Scientist: The target is a putative transposase from Clostridiaceae, a YhgA-like domain-containing protein: MSKNVKKEMYHIHDKSYKDLYSKKEIAVDLLKNFVNKEFTKKLKPEDLTLVNKSYISSDYEESESDIVYKAKIGDTEAIFYILIEFQSRVDYRMPLRLLFYMCEILREFSKNEKHDKNDKSIKIPAVIPIVLYNGKEIWDVPTQLRNMFYNEEKFDSGVLNFTYDIFDVNNGFTKDELVNSKNVTAAIFLLDQKITPQEFLDRVKLIALFFDGLSNEELKAIKHWIKNTTEERLAVKSTEVLEASKEEVIKMVANNAFIIKEMEENAEKRGERIKAIEIAKNLLDVLDDETIAVKTGLSIEEIKKLRS

The starting minibinder is: FPSKEILKAIEEGENPNDLWIELMKYLLKNKDKITEEDKEEVKKIIKIFKKYDLVGKEAIETLKLFL

Here is the predicted structure of the unmutated complex.
Amino acid sequence: MSKNVKKEMYHIHDKSYKDLYSKKEIAVDLLKNFVNKEFTKKLKPEDLTLVNKSYISSDYEESESDIVYKAKIGDTEAIFYILIEFQSRVDYRMPLRLLFYMCEILREFSKNEKHDKNDKSIKIPAVIPIVLYNGKEIWDVPTQLRNMFYNEEKFDSGVLNFTYDIFDVNNGFTKDELVNSKNVTAAIFLLDQKITPQEFLDRVKLIALFFDGLSNEELKAIKHWIKNTTEERLAVKSTEVLEASKEEVIKMVANNAFIIKEMEENAEKRGERIKAIEIAKNLLDVLDDETIAVKTGLSIEEIKKLRS
Amino acid sequence: FPSKEILKAIEEGENPNDLWIELMKYLLKNKDKITEEDKEEVKKIIKIFKKYDLVGKEAIETLKLFL
């Protein structure tokens, strides 16, 4: 029971990412703004079709943490595939695992197309692999398959190779980069970085104030993400912020800053008072109460208490 | 708001947090119209707020997002 519950908790974010990016509009946001290549810049949600079948062989654990989209290439009838893999831990086998997933996709394509071996015009769809990783450790896995081979530098162009895109949520993006991006994917990455509950709320306030281009559907997706990935009290407070007016959120920022500043000033005054009392104690044997009061700023009553 | 007016208001005893709130309301309402001259004024205001420790860290970081 406890062990199985902990495994499901480790995979909550993978499932939440899968649920999020199974929505075509949100998948396009990732592809346009973060993959940001010529073939992604013109993609529209209607160009994507979710592929629902699992192609993972029985030799691996069933992967429920991936998405495959069938996509249209620009204005042509040609298609390609996008594979998005969600990871919460570093996996140094990832280039090899991606190769197997890409082969399974192509194998399924080949079954359905029934290609003639004598057809000189045979073409197959490209498969574009993407890894979205939210673990703490730096993703230091090679981004090219060929880097996994023994002595790969000794082989020329004949070595099997591909590259994949890696989005290391915790280590690949700064807070400022994500806030300036102002899209739904940037909002999710901001909230999924390893941060304190207070920083989480501060970031929710930034989203409420600055992410004006979010659709109602995108805002709903962010709230749903928060509900599924954060503890209930933080999720309720975060939802209240996202539903508040900008004026209300501005006042929340001002009030928090004022409270923190007051606490810092009170701590400074306590430190000054402690030092003044130490000085006064050292002077009790040498100076009268009036002179000690002048030199330390303490009241005569306080100095008399120190003598008792 | 020009930085000189903010400084004058602070010198006249207005609450820096209230000035920060009004500045934020103005900047958010006019975000599509913020010129490079406006950004230079915001930088000056941030320097005033930081130099004299008039507002908290979250408030300063939020203003920087208009730059």
């Amino acid at each position: 029971m406890s062990k199985n519950v902990k495994k499901e908790m480790y995979h909550i974010h993978d499932k939440s990412y899968k649920d999020l990016y199974s929505k075509k509009e949100i998948a396009v946001d990732l592809l346009k703004n973060f993959v940001n290549k010529e073939f992604t810049k013109k993609l529209k949600p209607e160009d994507l079709t979710l592929v629902n079948k699992s192609y993972i062989s029985s030799d691996y654990e069933e992967s429920e943490s991936d998405i495959v989209y069938k996509a249209k290439i620009g204005d042509t009838e040609a298609i390609f595939y996008i594979l998005i893999e969600f990871q919460s831990r570093v996996d140094y086998r990832m280039p090899l695992r991606l190769l197997f997933y890409m082969c399974e996709i192509l194998r399924e394509f080949s079954k359905n197309e029934k290609h003639d071996k004598n057809d000189k015009s045979i073409k197959i769809p490209a498969v574009i692999p993407i890894v979205l990783y939210n673990g703490k450790e730096i993703w230091d896995v090679p981004t090219q398959l060929r880097n996994m081979f023994y002595n790969e530098e000794k082989f020329d162009s004949g070595v099997l190779n591909f590259t994949y895109d890696i989005f290391d949520v915790n280590n690949g993006f700064t807070k400022d980069e994500l806030v300036n991006s102002k899209n739904v994917t940037a909002a999710i990455f901001l909230l999924d970085q390893k941060i304190t509950p207070q920083e989480f709320l501060d970031r929710v306030k930034l989203i409420a104030l600055f992410f004006d281009g979010l659709s109602n559907e995108e805002l709903k997706a962010i709230k749903h993400w928060i509900k599924n990935t954060t503890e209930e009290r933080l999720a309720v407070k975060s939802t209240e912020v996202l539903e508040a007016s900008k004026e209300e959120v501005i006042k929340m920022v001002a009030n928090n800053a004022f409270i923190i500043k007051e606490m810092e000033e009170n701590a400074e005054k306590r430190g000054e008072r402690i030092k003044a009392i130490e000085i006064a104690k050292n002077l009790l044997d040498v100076l009268d109460d009036e002179t000690i009061a002048v030199k330390t700023g303490l009241s005569i009553e306080e100095i008399k208490k120190l003598r008792s | 708001f020009p930085s000189k007016e903010i400084l004058k208001a602070i010198e006249e005893g207005e609450n820096p947090n209230d000035l920060w709130i009004e500045l934020m309301k103005y900047l958010l309402k006019n975000k599509d119209k913020i010129t490079e001259e406006d950004k230079e004024e915001v930088k000056k205001i941030i320097k005033i707020f930081k130099k004299y420790d008039l507002v908290g860290k979250e408030a300063i970081e939020t203003l920087k997002l208009f730059l």

Colleague: Every structure and binding outcome here is a prediction, and none has been checked by experiment.

Scientist: The first candidate is Met24→Arg/Glu58→Ala. Binder Met24 rests on target Ile250, while Glu58 touches target Asp202 and Val253, pairs with Lys205 and hydrogen-bonds to Asn256. Better, worse or a tie?

Colleague: Predicted to be far worse, so the starting design remains the running best. No reliable binding arrangement emerges. Putting a charge against nonpolar Ile250 may be costly, but either substitution could be responsible.

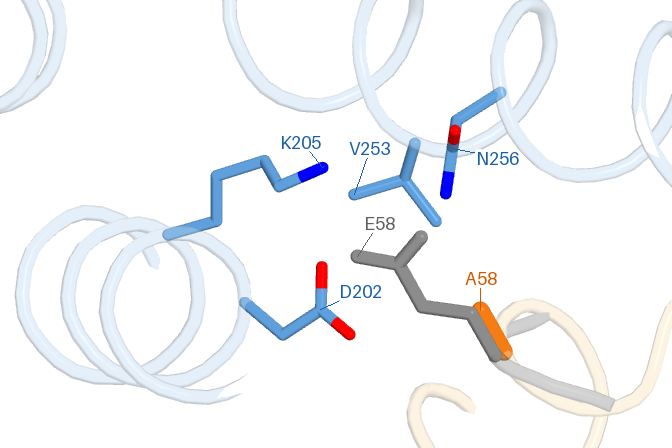
Glu58→Ala is overlaid on the earlier pose, with the old side chain gray, the new one orange, and target Asp202, Lys205, Val253 and Asn256 blue. Here and below, any dashes link polar atoms that lie close in one sampled model; some don't hold up in repeat predictions, and the text doesn't count them.

Scientist: Binder Lys31 forms a salt bridge with target Asp212 near Lys246, and binder Asp53 has a backbone hydrogen bond with target Lys261. Tighter or looser binding after Lys31→Ala/Asp53→Ala?

Colleague: Neither, by the prediction, so the running best stands. Ala31 has no lasting contact and Ala53 only grazes Lys261, suggesting that the original loop contacts add little.

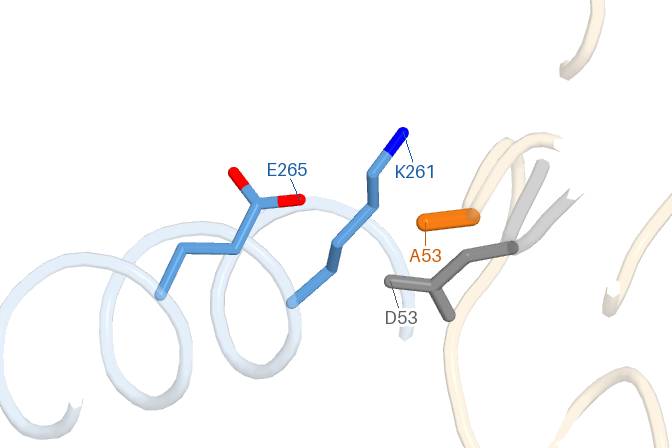
Asp53→Ala is shown with target Lys261 and Glu265.

Scientist: Binder Lys31 still pairs with target Asp212, and Ala59 just brushes target Val253. Should Lys31→Arg/Ala59→Met go into affinity maturation?

Colleague: Yes, it boosts predicted binding and becomes the running best. Arg31 lies against target Phe210 and hydrogen-bonds to its backbone, though near positive Lys182. Met59 reaches target Ala254 and Ala257, plausibly filling the space over their small side chains. Either substitution could account for the gain.

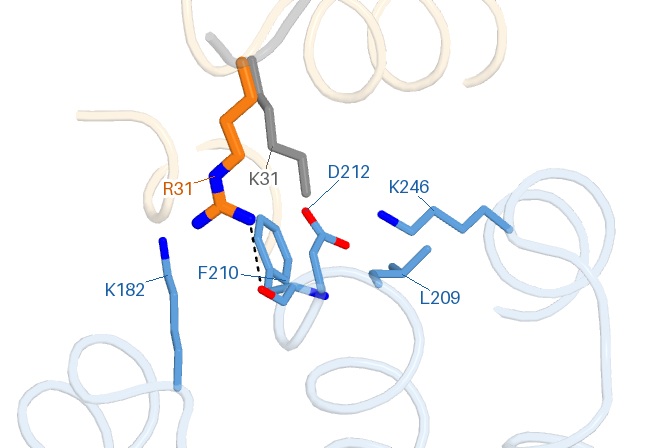
Lys31→Arg is shown with target Lys182, Leu209, Phe210, Asp212 and Lys246.

Scientist: Binder Glu58 pairs with target Lys205 but sits near negative Asp202, and Thr62 touches target Phe210. Does Glu58→Lys/Thr62→Tyr weaken binding?

Colleague: No, computed binding looks unaffected, and neither is kept. Lys58 forms salt bridges with target Glu199 and Asp202 but approaches Lys175. Tyr62 hydrogen-bonds to the target's Asp202 backbone and meets Leu206, Leu209, Phe210 and Val253. These contacts alone don't explain the tie.

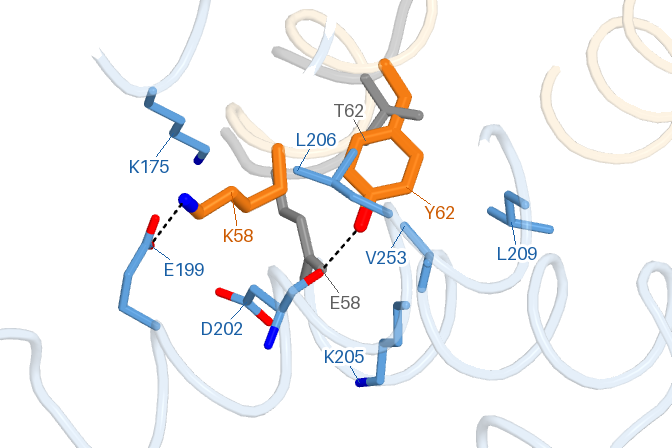
Glu58→Lys/Thr62→Tyr is shown with target Lys175, Glu199, Asp202, Leu206, Leu209 and Val253.

Scientist: Binder Phe66 leans on target Phe210. How would you tag Phe66→Tyr: better, worse or tie?

Colleague: Worse in the prediction, so Phe66 stays. Tyrosine still meets Phe210; perhaps its hydroxyl is poorly accommodated at this nonpolar contact.

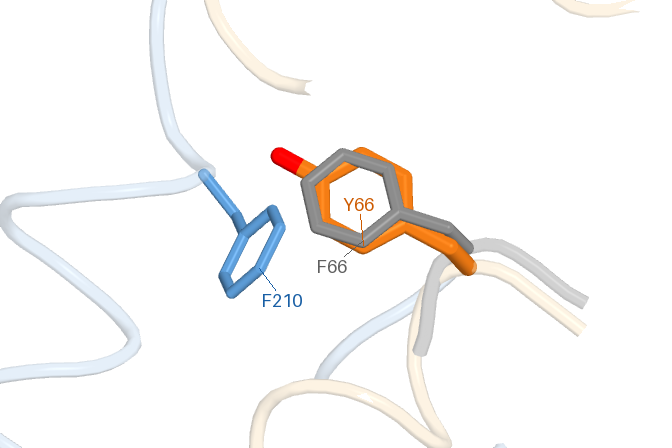
Phe66→Tyr is shown with target Phe210.

Scientist: Back to binder Glu58, which bonds with target Lys205 and Asn256 beside Asp202 and Val253. Tighter or looser after Glu58→Leu?

Colleague: Tighter, as modelled, making this the running best. Leu58 nestles against target Asp202, Lys205, Leu206 and Val253. Nonpolar packing and relief from Asp202's repulsion probably outweigh the lost polar bonds. The binder also shifts: its Glu61 gains a salt bridge with target Lys175, while its Leu28 leaves target Leu209 and its Asp53 leaves target Lys261.

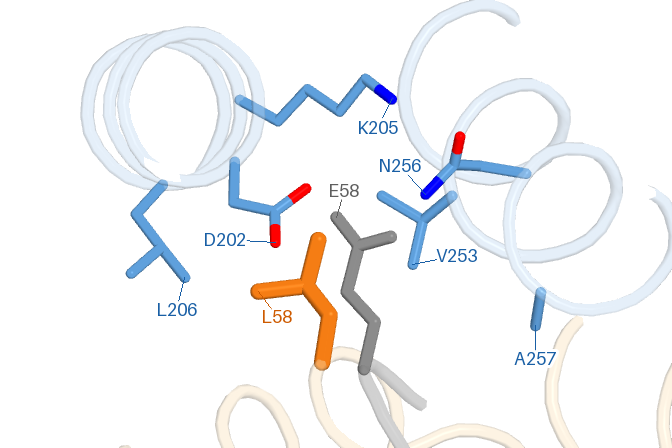
Glu58→Leu is shown with target Asp202, Lys205, Leu206, Val253 and Asn256.

Scientist: Binder Lys25 forms a salt bridge with target Glu247, and Leu65 touches target Val179 and Phe210. Should Lys25→Pro/Leu65→Trp be carried forward?

Colleague: No, it is expected to undermine binding severely. The binder moves, with Pro25 on target Ile250 and Trp65 against target Asp176, Val179, Asn180 and Phe210, while binder Leu28 loses Ile250. Proline removes the salt bridge and probably distorts its helix, though tryptophan's bulk may also contribute.

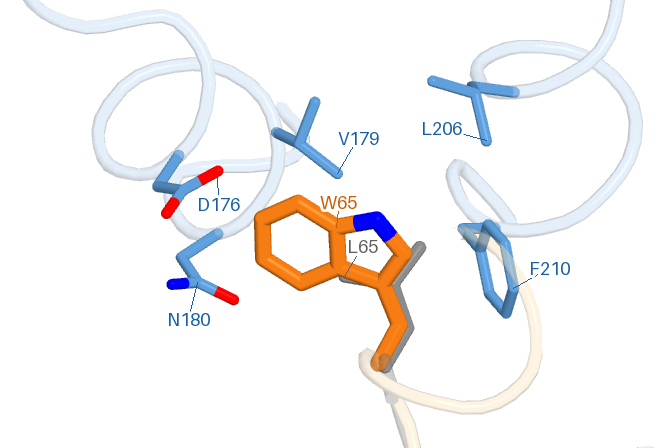
Leu65→Trp is shown with target Asp176, Val179, Asn180, Leu206 and Phe210.

Scientist: Binder Arg31 now pairs with target Asp212, and both it and binder Phe66 touch target Phe210. Does Arg31→Met/Phe66→Lys weaken binding?

Colleague: Yes, predicted binding falls sharply, so both are dropped. Met31 scarcely reaches Asp212, and Lys66 lies against Phe210. Losing arginine's contacts and bringing a charge to a nonpolar patch could both hurt.

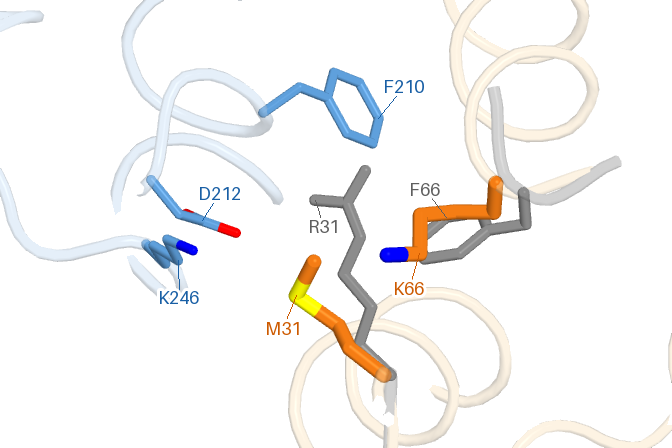
Arg31→Met/Phe66→Lys is shown with target Phe210, Asp212 and Lys246, the old binder overlaid on the new pose.

Scientist: Binder Met59 sits against target Ala254. Is Met59→Phe better, worse or a tie?

Colleague: Far worse, as computed, so Met59 stays. Phe59 touches target Val253 and Ala254, but the binder shifts and its Arg31 loses the salt bridge with target Asp212. A rigid ring probably fits here less easily than flexible methionine.

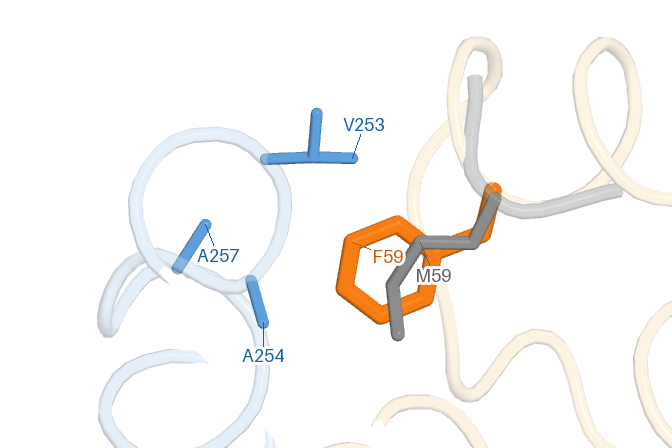
Met59→Phe is shown with target Val253, Ala254 and Ala257.

Scientist: Binder Phe66 contacts target Phe210, while binder Leu67 has no consistent partner on the target. Tighter or looser after Phe66→Val/Leu67→Val?

Colleague: Neither, really, in the prediction, and the running best is unchanged. Val66 still touches Phe210, Val67 stays free of the target, and binder Met59 and Leu65 gain some packing. Position 66 may need nonpolar character more than a ring.

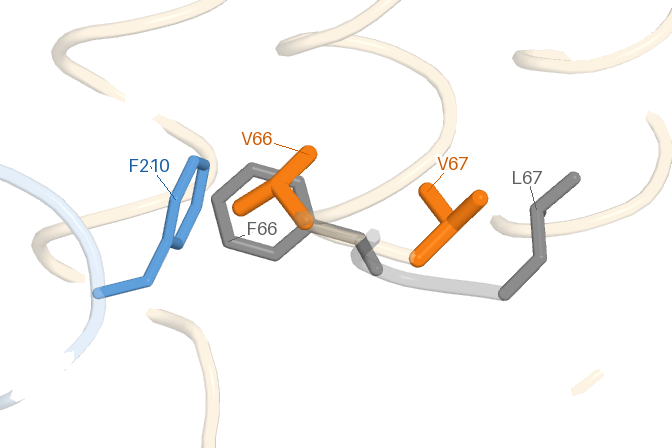
Phe66→Val/Leu67→Val is shown with target Phe210.

Scientist: Binder Thr62 also touches target Phe210. Does Thr62→Ser belong in affinity maturation?

Colleague: It's optional; modelled binding seems unaffected, and Thr62 stays. Serine keeps the contact despite a shift in the binder's position, so threonine's methyl group appears dispensable.

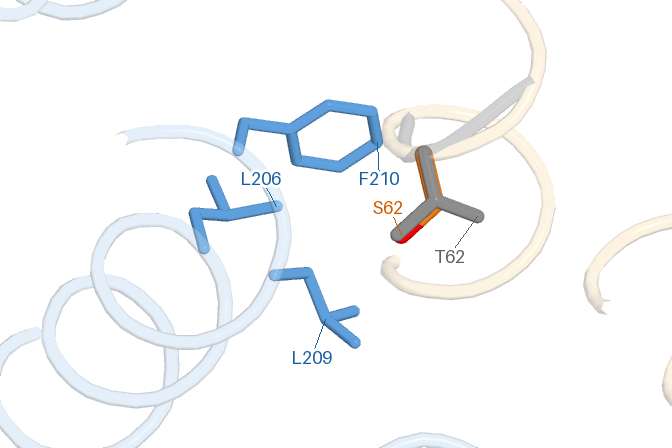
Thr62→Ser is shown with target Leu206, Leu209 and Phe210, the old binder overlaid on the new pose.

Scientist: Binder Leu28 rests on target Ile250, and Leu58 on target Asp202, Lys205, Leu206 and Val253. Does Leu28→Asn/Leu58→Ser weaken binding?

Colleague: Yes, it is predicted to, so both leucines remain. The binder resettles, with Asn28 against target Lys246 and Ser58 only skimming target Val253 and Ala257. Lost hydrophobic packing at either or both positions is the likely cost.

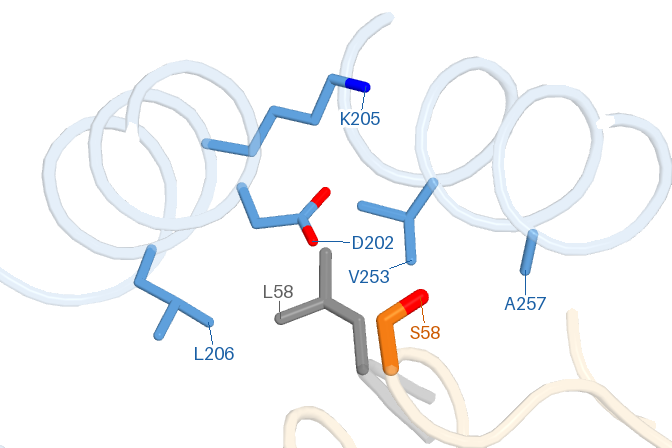
Leu58→Ser is shown with target Asp202, Lys205, Leu206, Val253 and Ala257.

Scientist: Binder Asp53 now has no stable target contact, and Leu65 touches target Val179 and Phe210. Better, worse or tie for Asp53→Asn/Leu65→Tyr?

Colleague: Better by the prediction, and it becomes the running best. In a shifted pose, Tyr65 lies against target Asp176, Val179, Leu206 and Phe210 and hydrogen-bonds to Asp176, while Asn53 merely brushes target Lys261. Tyrosine plausibly suits a nonpolar patch with an acidic rim, although its effect can't be separated from Asn53's.

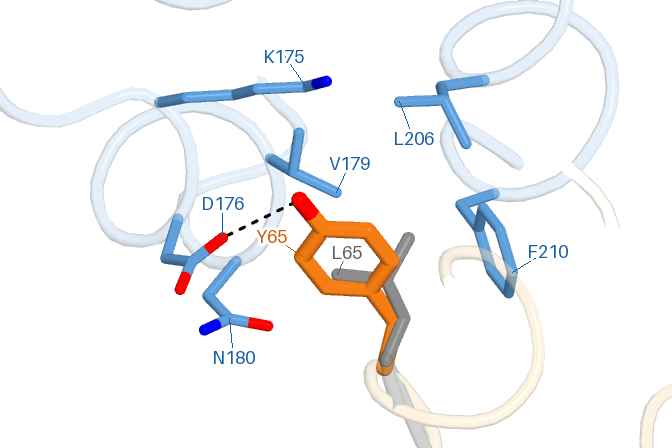
Leu65→Tyr is shown with target Asp176, Val179, Leu206 and Phe210, the old binder overlaid on the new pose.

Scientist: Binder Lys25 pairs with target Glu247, while binder Leu27 makes no lasting target contact. Tighter or looser after Lys25→Glu/Leu27→Ala?

Colleague: Looser, as modelled, so neither is kept. The binder moves, Glu25 hardly reaches target Glu247 and Ile250, and Ala27 stays off the interface. Reversing the charge probably turns attraction into repulsion, though trimming Leu27 might also loosen the binder's fold.

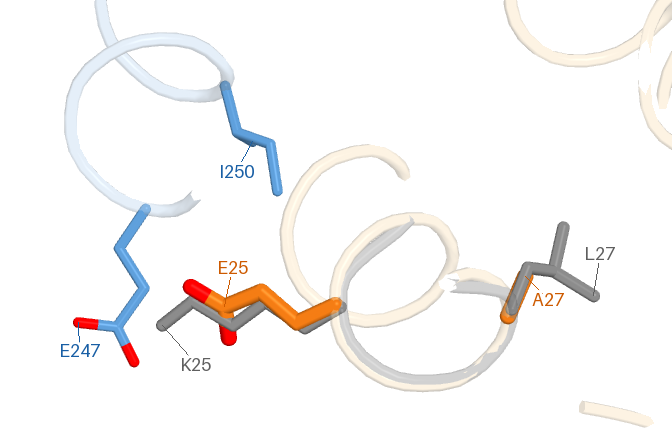
Lys25→Glu/Leu27→Ala is shown with target Glu247 and Ile250, the old binder overlaid on the new pose.

Scientist: Binder Met59 covers target Val253, Ala254 and Ala257, and Tyr65 hydrogen-bonds to target Asp176. Should Met59→Phe/Tyr65→Phe go forward?

Colleague: No, computed binding is much weaker. Phe65 keeps tyrosine's packing without the hydrogen bond, and Phe59 touches only Val253. The pose changes, and binder Arg31 loses its hydrogen bond to target Phe210. Since Met59→Phe is already very damaging alone, this says little about the hydroxyl's value.

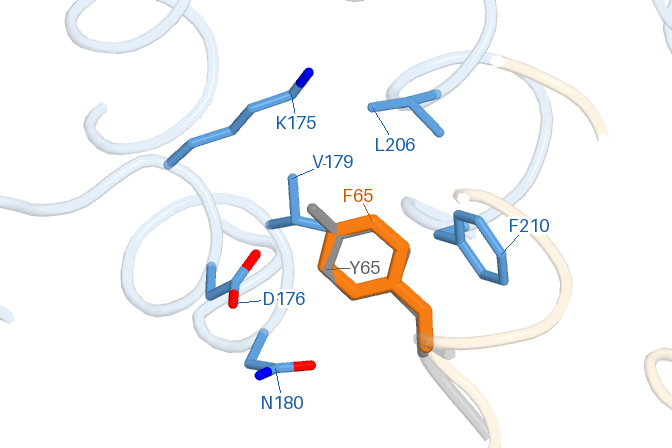
Tyr65→Phe is shown with target Asp176, Val179, Leu206 and Phe210.

Scientist: Binder Lys64 has no regular contact with the target. Does Lys64→Arg weaken binding?

Colleague: No, predicted binding looks unaffected, and Lys64 stays. Arg64 gains a salt bridge with target Asp176, while binder Arg31 loses its hydrogen bond to the target's Phe210 backbone. The changes may offset each other.

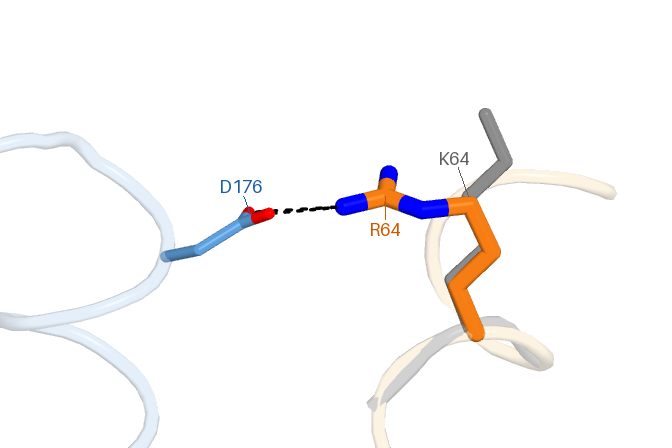
Lys64→Arg is shown with target Asp176.

Scientist: Which design is best overall?

Colleague: The one carrying Lys31→Arg/Asp53→Asn/Glu58→Leu/Ala59→Met/Leu65→Tyr. It has a confidently modelled interface and is predicted to bind far better than the start: FPSKEILKAIEEGENPNDLWIELMKYLLKNRDKITEEDKEEVKKIIKIFKKYNLVGKLMIETLKYFL

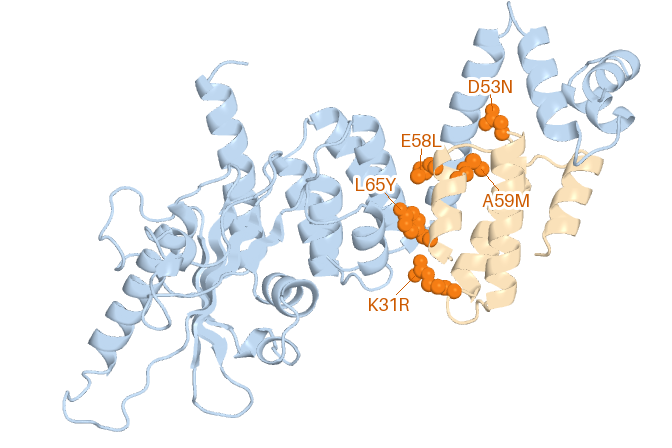
The final complex shows the target in pale blue and the binder in pale orange, with side chains that differ from the start as orange spheres.

Scientist: What does this target want from a binder?

Colleague: The predictions favor two helices covering its nonpolar surface. On one, binder Trp20, Ile21, Met24 and Leu28 gather around target Ile250. On the other, they favor leucine at 58 against target Leu206 and Val253, the only gain traced to a single substitution, and flexible methionine at 59 over target Ala254 and Ala257. Tyrosine at 65 spans target Phe210 and Asp176. Also facing Phe210, binder position 66 seems to prefer a nonpolar side chain, while 62 is tolerant. Around these, the best design pairs binder Lys25, Arg31 and Glu61 with target Glu247, Asp212 and Lys175, respectively, though an added salt bridge need not help.

The predictions argue directly against phenylalanine at binder position 59 and tyrosine at 66. Less certainly, because the substitutions come in pairs, they discourage a charge at 24 or 66, proline or glutamate at 25, asparagine at 28 and very small side chains at 58.